# A nanobody against a thioredoxin-like protein, mutation by mutation

The surface this nanobody is meant to cover is a patchwork of helix, strand and loop, where charged side chains sit beside leucines and valines. It belongs to a thioredoxin-like protein from Oryzihumus leptocrescens.

Target: MRSDDGRVTVELLVVRDCAHAEAAGIVLAHALAAEGLAPDFEVVLVDTAEQAQARRFVGSPSFVVDGRDLFESPDAVPGVACRVYGTARGLSGLPDESELRLALRAALED

Starting nanobody: DVQLQASGGGSVQAGGSLRLSCVASQNLSEGARLGWYRQVPGSQRERVALIRKDDTKYAGSVEGRFTISRDNAKNSIYLQMNNLKPEDSAVYYCRARTDYKYWGQGTQVTVSS

Folding the sequences together gives this model.
Amino acid sequence: MRSDDGRVTVELLVVRDCAHAEAAGIVLAHALAAEGLAPDFEVVLVDTAEQAQARRFVGSPSFVVDGRDLFESPDAVPGVACRVYGTARGLSGLPDESELRLALRAALED
Amino acid sequence: DVQLQASGGGSVQAGGSLRLSCVASQNLSEGARLGWYRQVPGSQRERVALIRKDDTKYAGSVEGRFTISRDNAKNSIYLQMNNLKPEDSAVYYCRARTDYKYWGQGTQVTVSS
């Protein structure tokens, strides 16, 4: 049994009072379960610009696996802000669950 | 703790075949993502082939030439490598991903022209 080496870490990064935090957690738990993982993750509050920079956090909510944003955008500027995702129906505060599952799968395969 | 043991590497001329084996020290979950990766000195380790249950995925450079398979009764995965090319030369590693990553020791594959 491994102690802690290589255990996947899953984090949901949000700003204080994020309107999408609960829905993001539900979608993330569903995606984890669908990919064969325990539906466990840590919720991390990002309150300051320094915290956002340290985490490369570009807005709330962000989905981070093994320290890497599942929807990494090289042009995005870190900051304490809301995040916008492109979906089949236009811009949203959350990604489609199917896109989250694909991103999670790609991270697990890396 | 799960240990992975890779074997089957060696030297072969271009056009030849090799079969790699990887044995796990204990049963892995049905949903575990199993695979083969390869690395040449000075490069990042790259994905070669993956299997989860019956779903398989291959790097484009090996598709049609390599076949990954799994034998759950033997806690093993295999990589059949046909029509080998010099650019396939690398250290090959097996990997199992559950909530944890497990890596095998490498096995060297050398393909000469």
């Amino acid at each position: 049994m491994r102690s802690d080496d290589g255990r996947v870490t899953v984090e949901l990064l949000v700003v204080r009072d994020c309107a999408h935090a609960e829905a993001a957690g539900i979608v993330l738990a569903h995606a984890l379960a669908a990919e064969g993982l325990a539906p466990d993750f840590e919720v991390v509050l990002v309150d300051t610009a320094e915290q956002a920079q340290a985490r490369r956090f570009v807005g709330s909510p962000s989905f981070v696996v093994d320290g890497r944003d599942l929807f990494e955008s090289p042009d995005a500027v870190p900051g304490v802000a809301c995040r916008v995702y492109g979906t089949a129906r236009g811009l949203s505060g959350l990604p489609d669950e199917s896109e989250l599952r694909l991103a999670l799968r790609a991270a697990l395969e890396d | 703790d799960v240990q992975l043991q890779a074997s089957g590497g060696g030297s072969v001329q271009a056009g030849g075949s090799l079969r790699l084996s990887c044995v796990a020290s204990q049963n892995l979950s049905e949903g575990a993502r199993l695979g083969w990766y390869r690395q040449v000195p000075g490069s990042q380790r790259e994905r070669v082939a993956l299997i989860r249950k019956d779903d398989t995925k291959y790097a484009g450079s090996v598709e049609g030439r390599f076949t990954i398979s799994r034998d759950n009764a033997k806690n093993s995965i295999y990589l059949q490598m046909n029509n080998l090319k010099p650019e396939d030369s690398a250290v090959y590693y097996c990997r199992a991903r559950t909530d944890y990553k497990y890596w095998g020791q490498g096995t060297q594959v050398t393909v000469s022209s």

Every structure and binding effect here is a model's prediction, presumably a reasonable guess, and none is measured. Numbering runs sequentially along each chain, without an antibody scheme. Mutations are always in the binder, and each step is compared with the best design so far, called the template. The first template is the starting nanobody, which the model cannot place with confidence.

## The CDR3 and CDR2 loops

Step 1. What do Y100N and K101I do together in CDR3?

Result: Predicted affinity is lower. The pair removes an aromatic ring and a positive charge, but neither version has a reliable pose, so contacts cannot explain the drop.

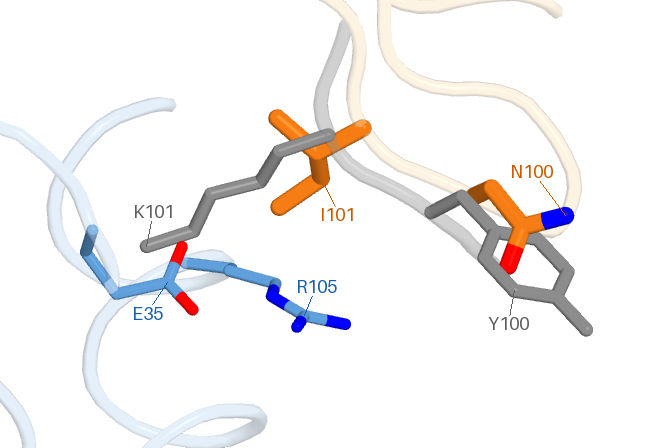
Y100N and K101I near target E35 and R105, with the old binder laid onto the new pose; in close-ups, old side chains are gray, new ones orange and target residues blue. Only one of the repeated predictions is pictured each time, with dashes for its possible hydrogen bonds; only those that persist from model to model count as bonds in the text.

Step 2. What about Y100R alone?

Result: Predicted affinity is essentially unchanged. With tyrosine or arginine, the binder's placement is uncertain. The starting design remains the template.

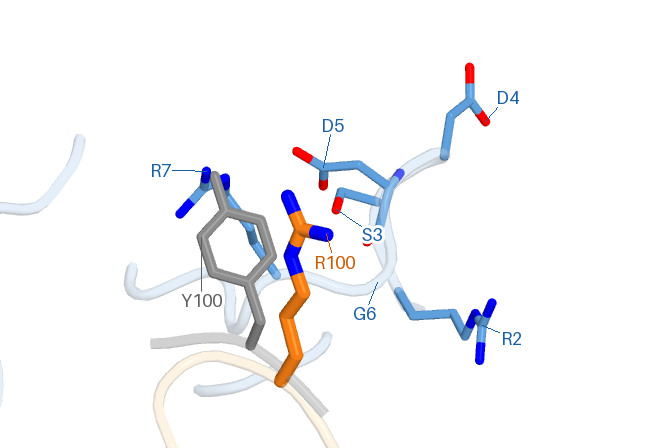
Y100R beside target residues R2 through R7.

Step 3. What happens with R52N in CDR2 and D99W in CDR3?

Result: The pair is computed to be highly favorable, and a defined pose appears. Binder W99 rests against target R7, V8, V10, L37 and D40, making a backbone hydrogen bond with V8. Binder N52 packs against target R105 and hydrogen-bonds to it and to E109.

Both changes make chemical sense: the old arginine might have repelled target R105, and the old aspartate target D40. Neither can take sole credit, and both enter the template.

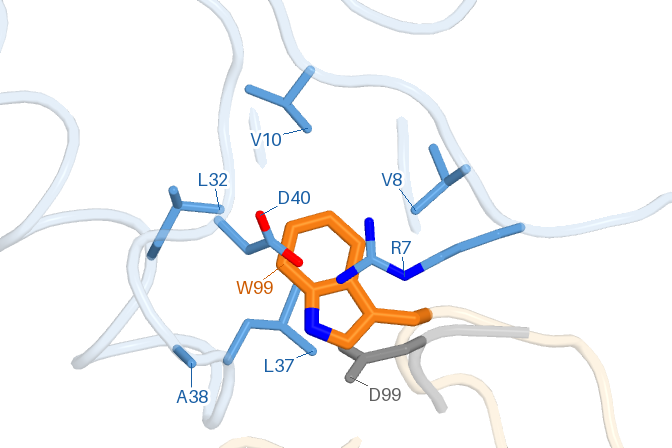
D99W among target R7, V8, V10, L32, L37, A38 and D40.

Step 4. How does K57H fare in CDR2?

Result: It underperforms badly in silico. Binder K57 forms a salt bridge with target E109, and with histidine the pose becomes uncertain. A shorter, mostly neutral side chain probably cannot sustain that pairing.

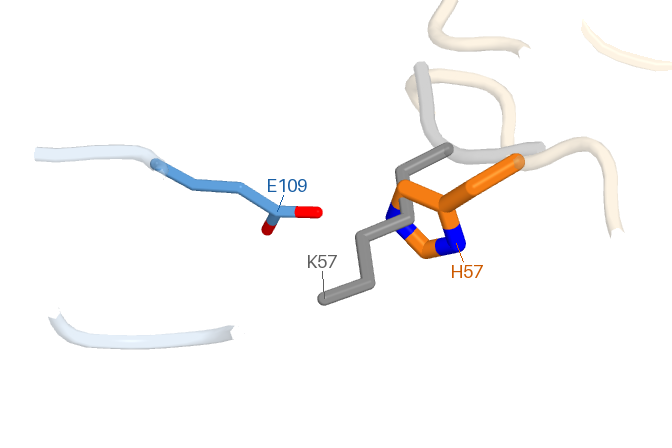
K57H beside target E109.

Step 5. What comes of combining W99Y and K101I?

Result: Predicted affinity is much lower, and the model no longer settles on a pose. The pair shrinks the ring lying against target V8, V10 and L37. It also removes binder K101, which has a salt bridge to target D5 and a backbone hydrogen bond to S3. Either change could be responsible.

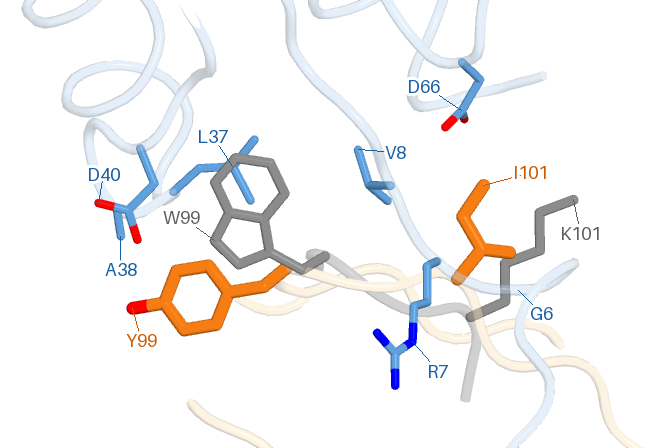
W99Y and K101I with target G6, R7, V8, L37, A38, D40 and D66.

## CDR1 and the target's helices

Step 6. What does G31A, an added methyl group in CDR1, do?

Result: The mutation is computed to be unfavorable. Glycine grazes target A34, E35 and G36, and alanine adds only a brush with A33. The larger changes are nearby. Binder R33 gives up its hydrogen bond to the target E35 backbone and its packing on L108, moving toward R105 and E109, while binder N52 loses its hydrogen bond to target R105. Even a small side chain here may nudge the loop out of position.

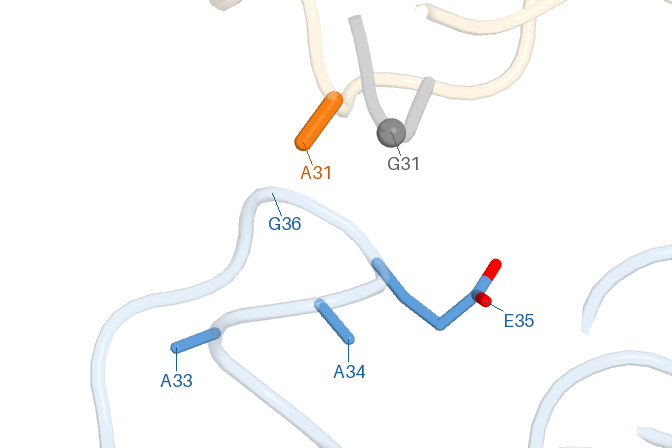
G31A beside target A33, A34, E35 and G36.

Step 7. How does an aromatic ring do in the same loop, with R33F?

Result: Predicted affinity falls sharply, with no dependable pose. Binder R33 holds target E35 through a salt bridge and a backbone hydrogen bond, and lies against L108 and E109. Phenylalanine could offer packing, but it has nothing for these polar partners.

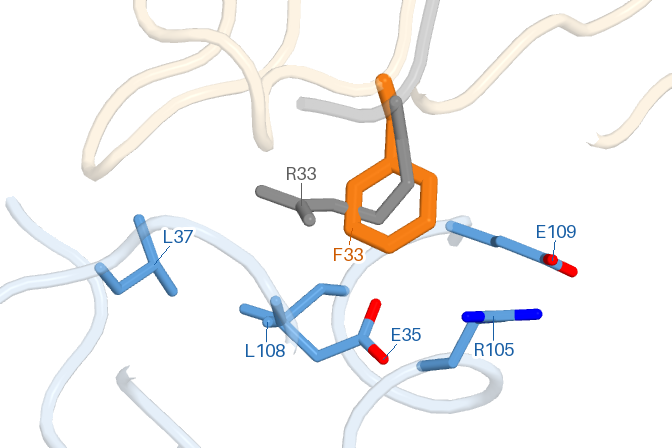
R33F among target E35, L37, R105, L108 and E109.

## CDR3 between the target's two termini

Step 8. What is the effect of R97S with Y102V?

Result: The variant underperforms by a wide margin in silico and cannot be placed reliably. In the template, binder R97 packs against target L108 and hydrogen-bonds to the backbones of L108 and D110, while binder Y102 leans on target R2. Both replacements are much shorter and may simply fall short of those partners.

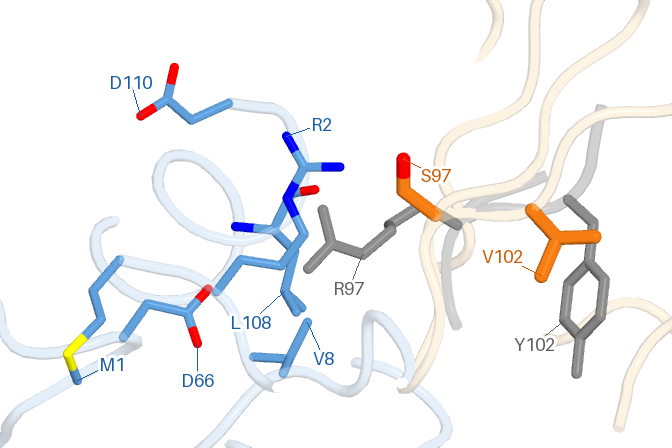
R97S and Y102V with target M1, R2, V8, D66, L108 and D110.

Step 9. And Y102Q by itself?

Result: This is computed to be strongly unfavorable, and the pose is again uncertain. Binder Y102 only packs against target R2, which hardly explains so large a loss. The tyrosine may also help shape CDR3.

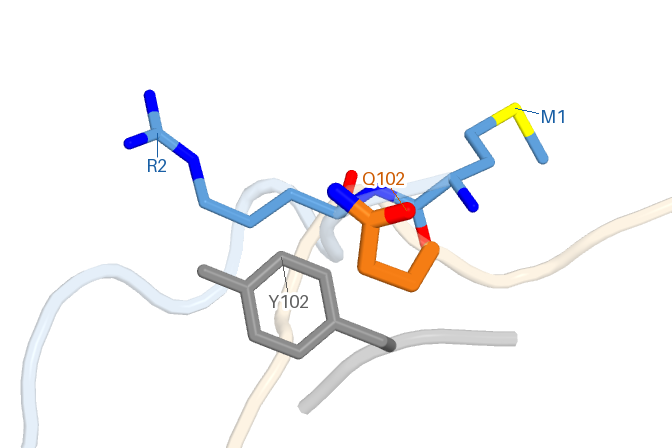
Y102Q near target M1 and R2, with the variant laid onto the earlier design's pose.

Step 10. How do G31D and W99M fare together?

Result: Predicted affinity is lower. Binder M99 keeps the backbone bond to target V8 and the packing on R7, V8 and L37, but no longer reaches V10 or D40. Binder D31 settles against target G36. Elsewhere, binder N52 lets go of target R105, while binder Y37 and R95 gain hydrogen bonds to the backbones of target E109 and L108, respectively. The net cost cannot be assigned to one mutation.

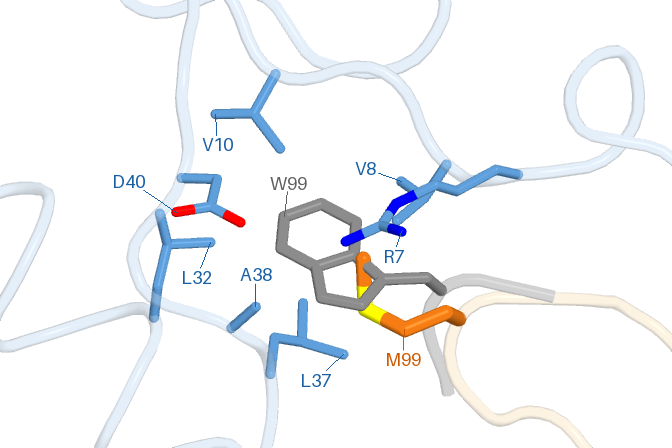
W99M among target R7, V8, V10, L32, L37, A38 and D40.

Step 11. What does a small polar side chain do here, with W99N?

Result: It outperforms the template by far in silico. The pose shifts, and tryptophan's broad packing gives way to hydrogen bonds: binder N99 bonds to the backbones of target A38 and D40, and its own backbone bonds to T9.

Binder G31 gains a backbone bond with target G36. Binder R33 gains a salt bridge to target E109, though it also nears the like-charged R105. Binder N52 leaves target R105, and binder K53 moves away from the positive target R101.

Asparagine's compact amide suits exposed backbone, and probably lets the whole binder seat better. W99N joins the template.

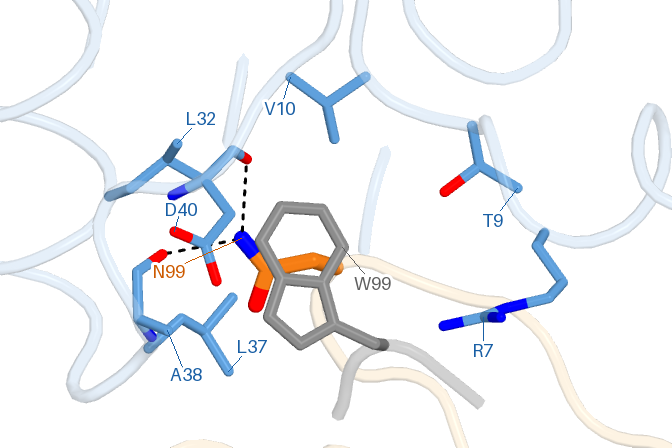
W99N among target R7, T9, V10, L32, L37, A38 and D40.

Step 12. What does K101I do alone on this template?

Result: Predicted affinity is far lower. In the shifted pose, binder K101 forms a salt bridge with target D66, whereas isoleucine only packs against target T9. The lost charge pair is the likely cost.

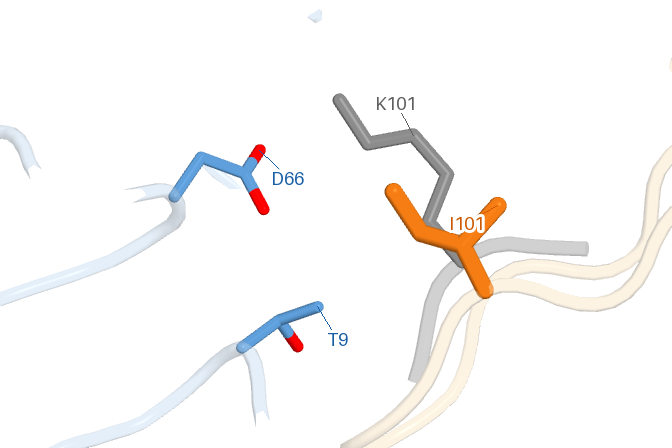
K101I with target T9 and D66.

Step 13. What happens at the base of CDR3 with R95G?

Result: The mutation is computed to be very unfavorable, leaving no clear pose. Binder R95 hydrogen-bonds to the backbones of target L108 and D110, at the end of a helix, where free carbonyls tend to welcome a positive group. Glycine offers no such group and may also loosen the loop.

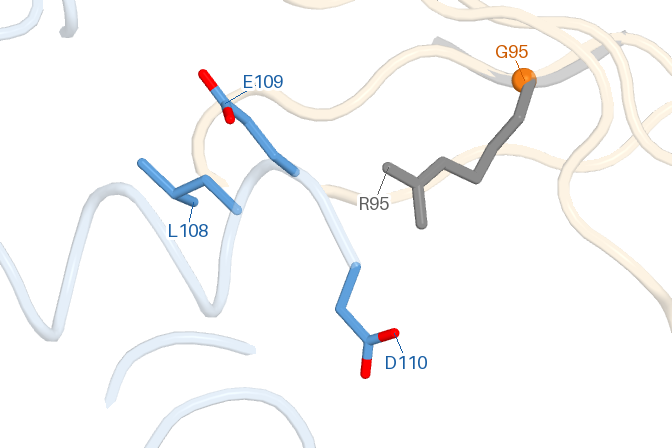
R95G near target L108, E109 and D110, with the variant laid onto the earlier design's pose.

## Around target L108 and the neighboring strands

Step 14. How does R33S combine with R97W?

Result: The pair underperforms heavily in silico, and its placement is unresolved. Binder R33 forms salt bridges with target E35 and E109. Binder R97 now pairs with target D66, hydrogen-bonds to T9 and packs against L108. Neither replacement can make a salt bridge, though their separate costs are unknown.

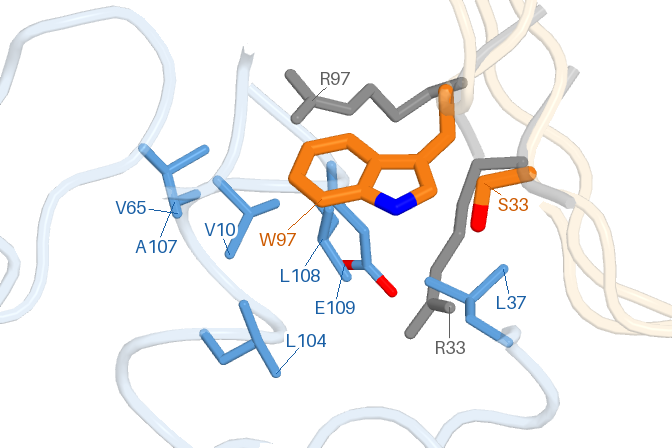
R33S and R97W with target V10, L37, V65, L104, A107, L108 and E109, the variant laid onto the earlier design's pose.

Step 15. What about two polar replacements, R97Q and N99S?

Result: Predicted affinity drops steeply. Binder Q97 still packs against target L108 but loses D66 and T9. Binder S99 makes a backbone bond with target V8 in place of asparagine's bonds to T9, A38 and D40. The binder's G31 backbone bond and its R33 salt bridge to target E109 also go, and new contacts from binder Y37 and W103 do not compensate. Polarity alone seems insufficient without the matching reach and charge.

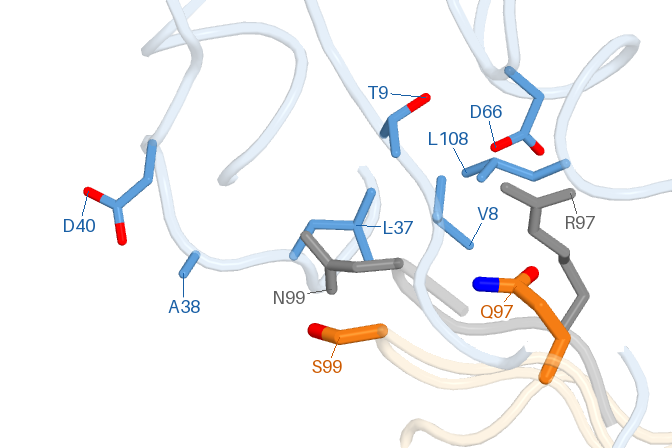
R97Q and N99S with target V8, T9, L37, A38, D40, D66 and L108.

## The N-terminal loop and target E109

Step 16. What follows from exchanging aromatic rings with Y100H and Y102F?

Result: The pair is computed to be strongly unfavorable, and the model loses confidence in the pose. Binder Y100 lies against target R7 and V8, while binder Y102 just skims target R2. These modest contacts do not explain the size of the drop.

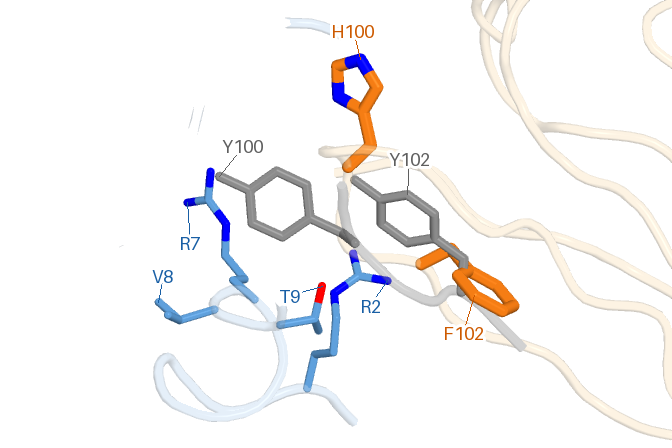
Y100H and Y102F near target R2, R7, V8 and T9, with the variant laid onto the earlier design's pose.

Step 17. How does a larger ring fare, with Y100W?

Result: Predicted affinity is much lower, with no settled pose. The rigid indole may fit poorly where tyrosine lies along target R7 and V8.

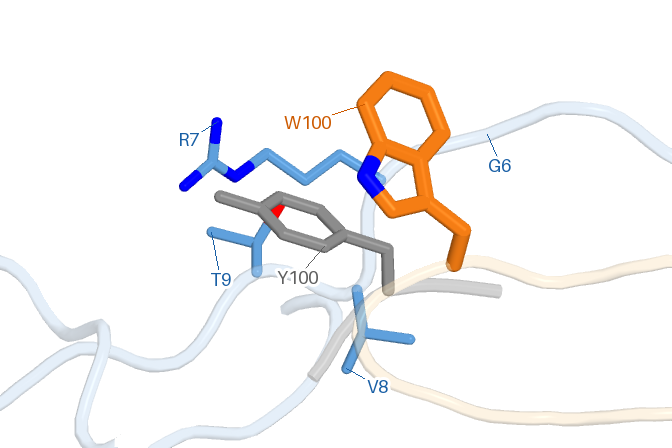
Y100W beside target G6, R7, V8 and T9.

Step 18. Back in CDR2, what does K57Y do?

Result: It greatly underperforms in silico. The salt bridge to target E109 is gone, and tyrosine finds no lasting contact. Together with K57H, this suggests that the position needs its positive charge.

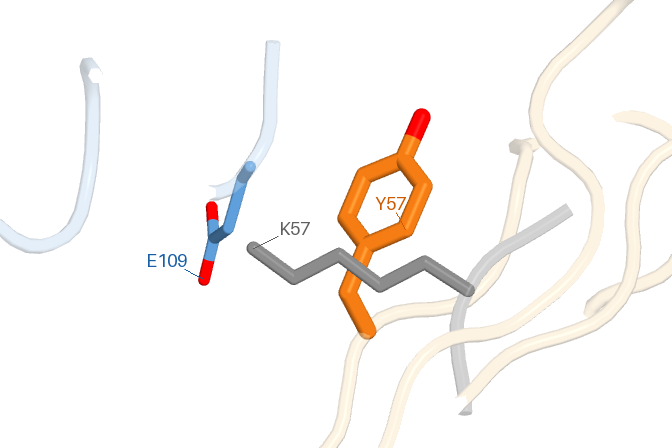
K57Y beside target E109.

Step 19. What does Y100R do on the current template?

Result: Predicted affinity is higher. Binder R100 keeps the packing on target R7 and V8, extends it to G6, and hydrogen-bonds to the G6 backbone, although binder R33 loses its packing on target L108. A long, flexible side chain with a donor at its tip seems to suit this loop. The same mutation made no difference in step 2, perhaps because there was no stable pose to build on. It is carried forward.

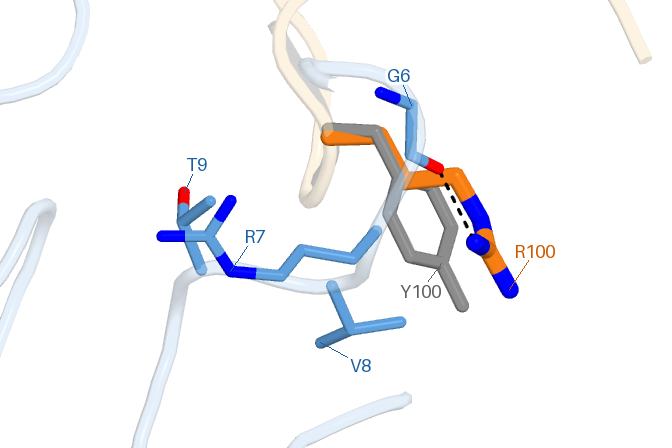
Y100R beside target G6, R7, V8 and T9.

## What this target wants from a binder

The best design is the one from step 19. It differs from the start by R52N, D99N (by way of tryptophan) and Y100R, and has a confidently modelled interface and far higher predicted affinity.

Final nanobody: DVQLQASGGGSVQAGGSLRLSCVASQNLSEGARLGWYRQVPGSQRERVALINKDDTKYAGSVEGRFTISRDNAKNSIYLQMNNLKPEDSAVYYCRARTNRKYWGQGTQVTVSS

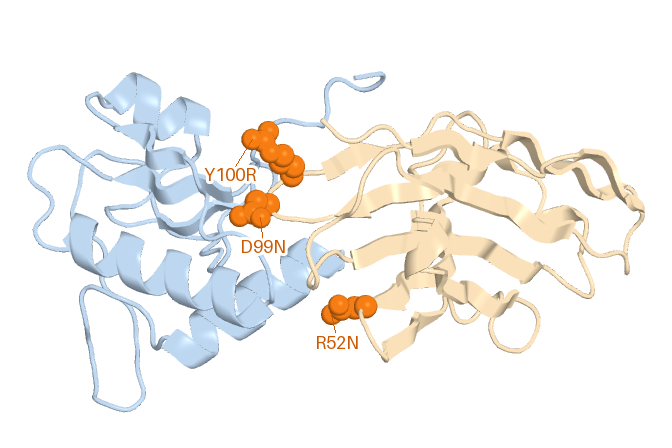
The final complex, with the target pale blue, the binder pale orange and side chains that differ from the start as orange spheres.

The predictions favor positive side chains facing the target's acidic ones: binder R33 at target E35 and E109, binder K57 at target E109, and binder R97 and K101 at target D66. Every variant that replaces one of these is computed to be worse, although R97 is only ever changed alongside another residue.

They also favor hydrogen bonds to exposed target backbone. Binder N99 reaches target A38 and D40, binder R100 reaches target G6, and binder R95 reaches target L108 and D110, with framework Y37 and R47 bonding to the same helix end. Binder G31 lies backbone to backbone with target G36, and binder S29 and T98 cover target L37. N52 has no final contact, and its own contribution is untested.

The predictions argue against trading those charges for neutral or hydrophobic groups, adding a side chain at binder position 31, or replacing binder Y102, whose role the contacts leave unclear. Bulk is a poor guide here: in the models, asparagine beats tryptophan at binder position 99, and arginine beats both tyrosine and tryptophan at position 100.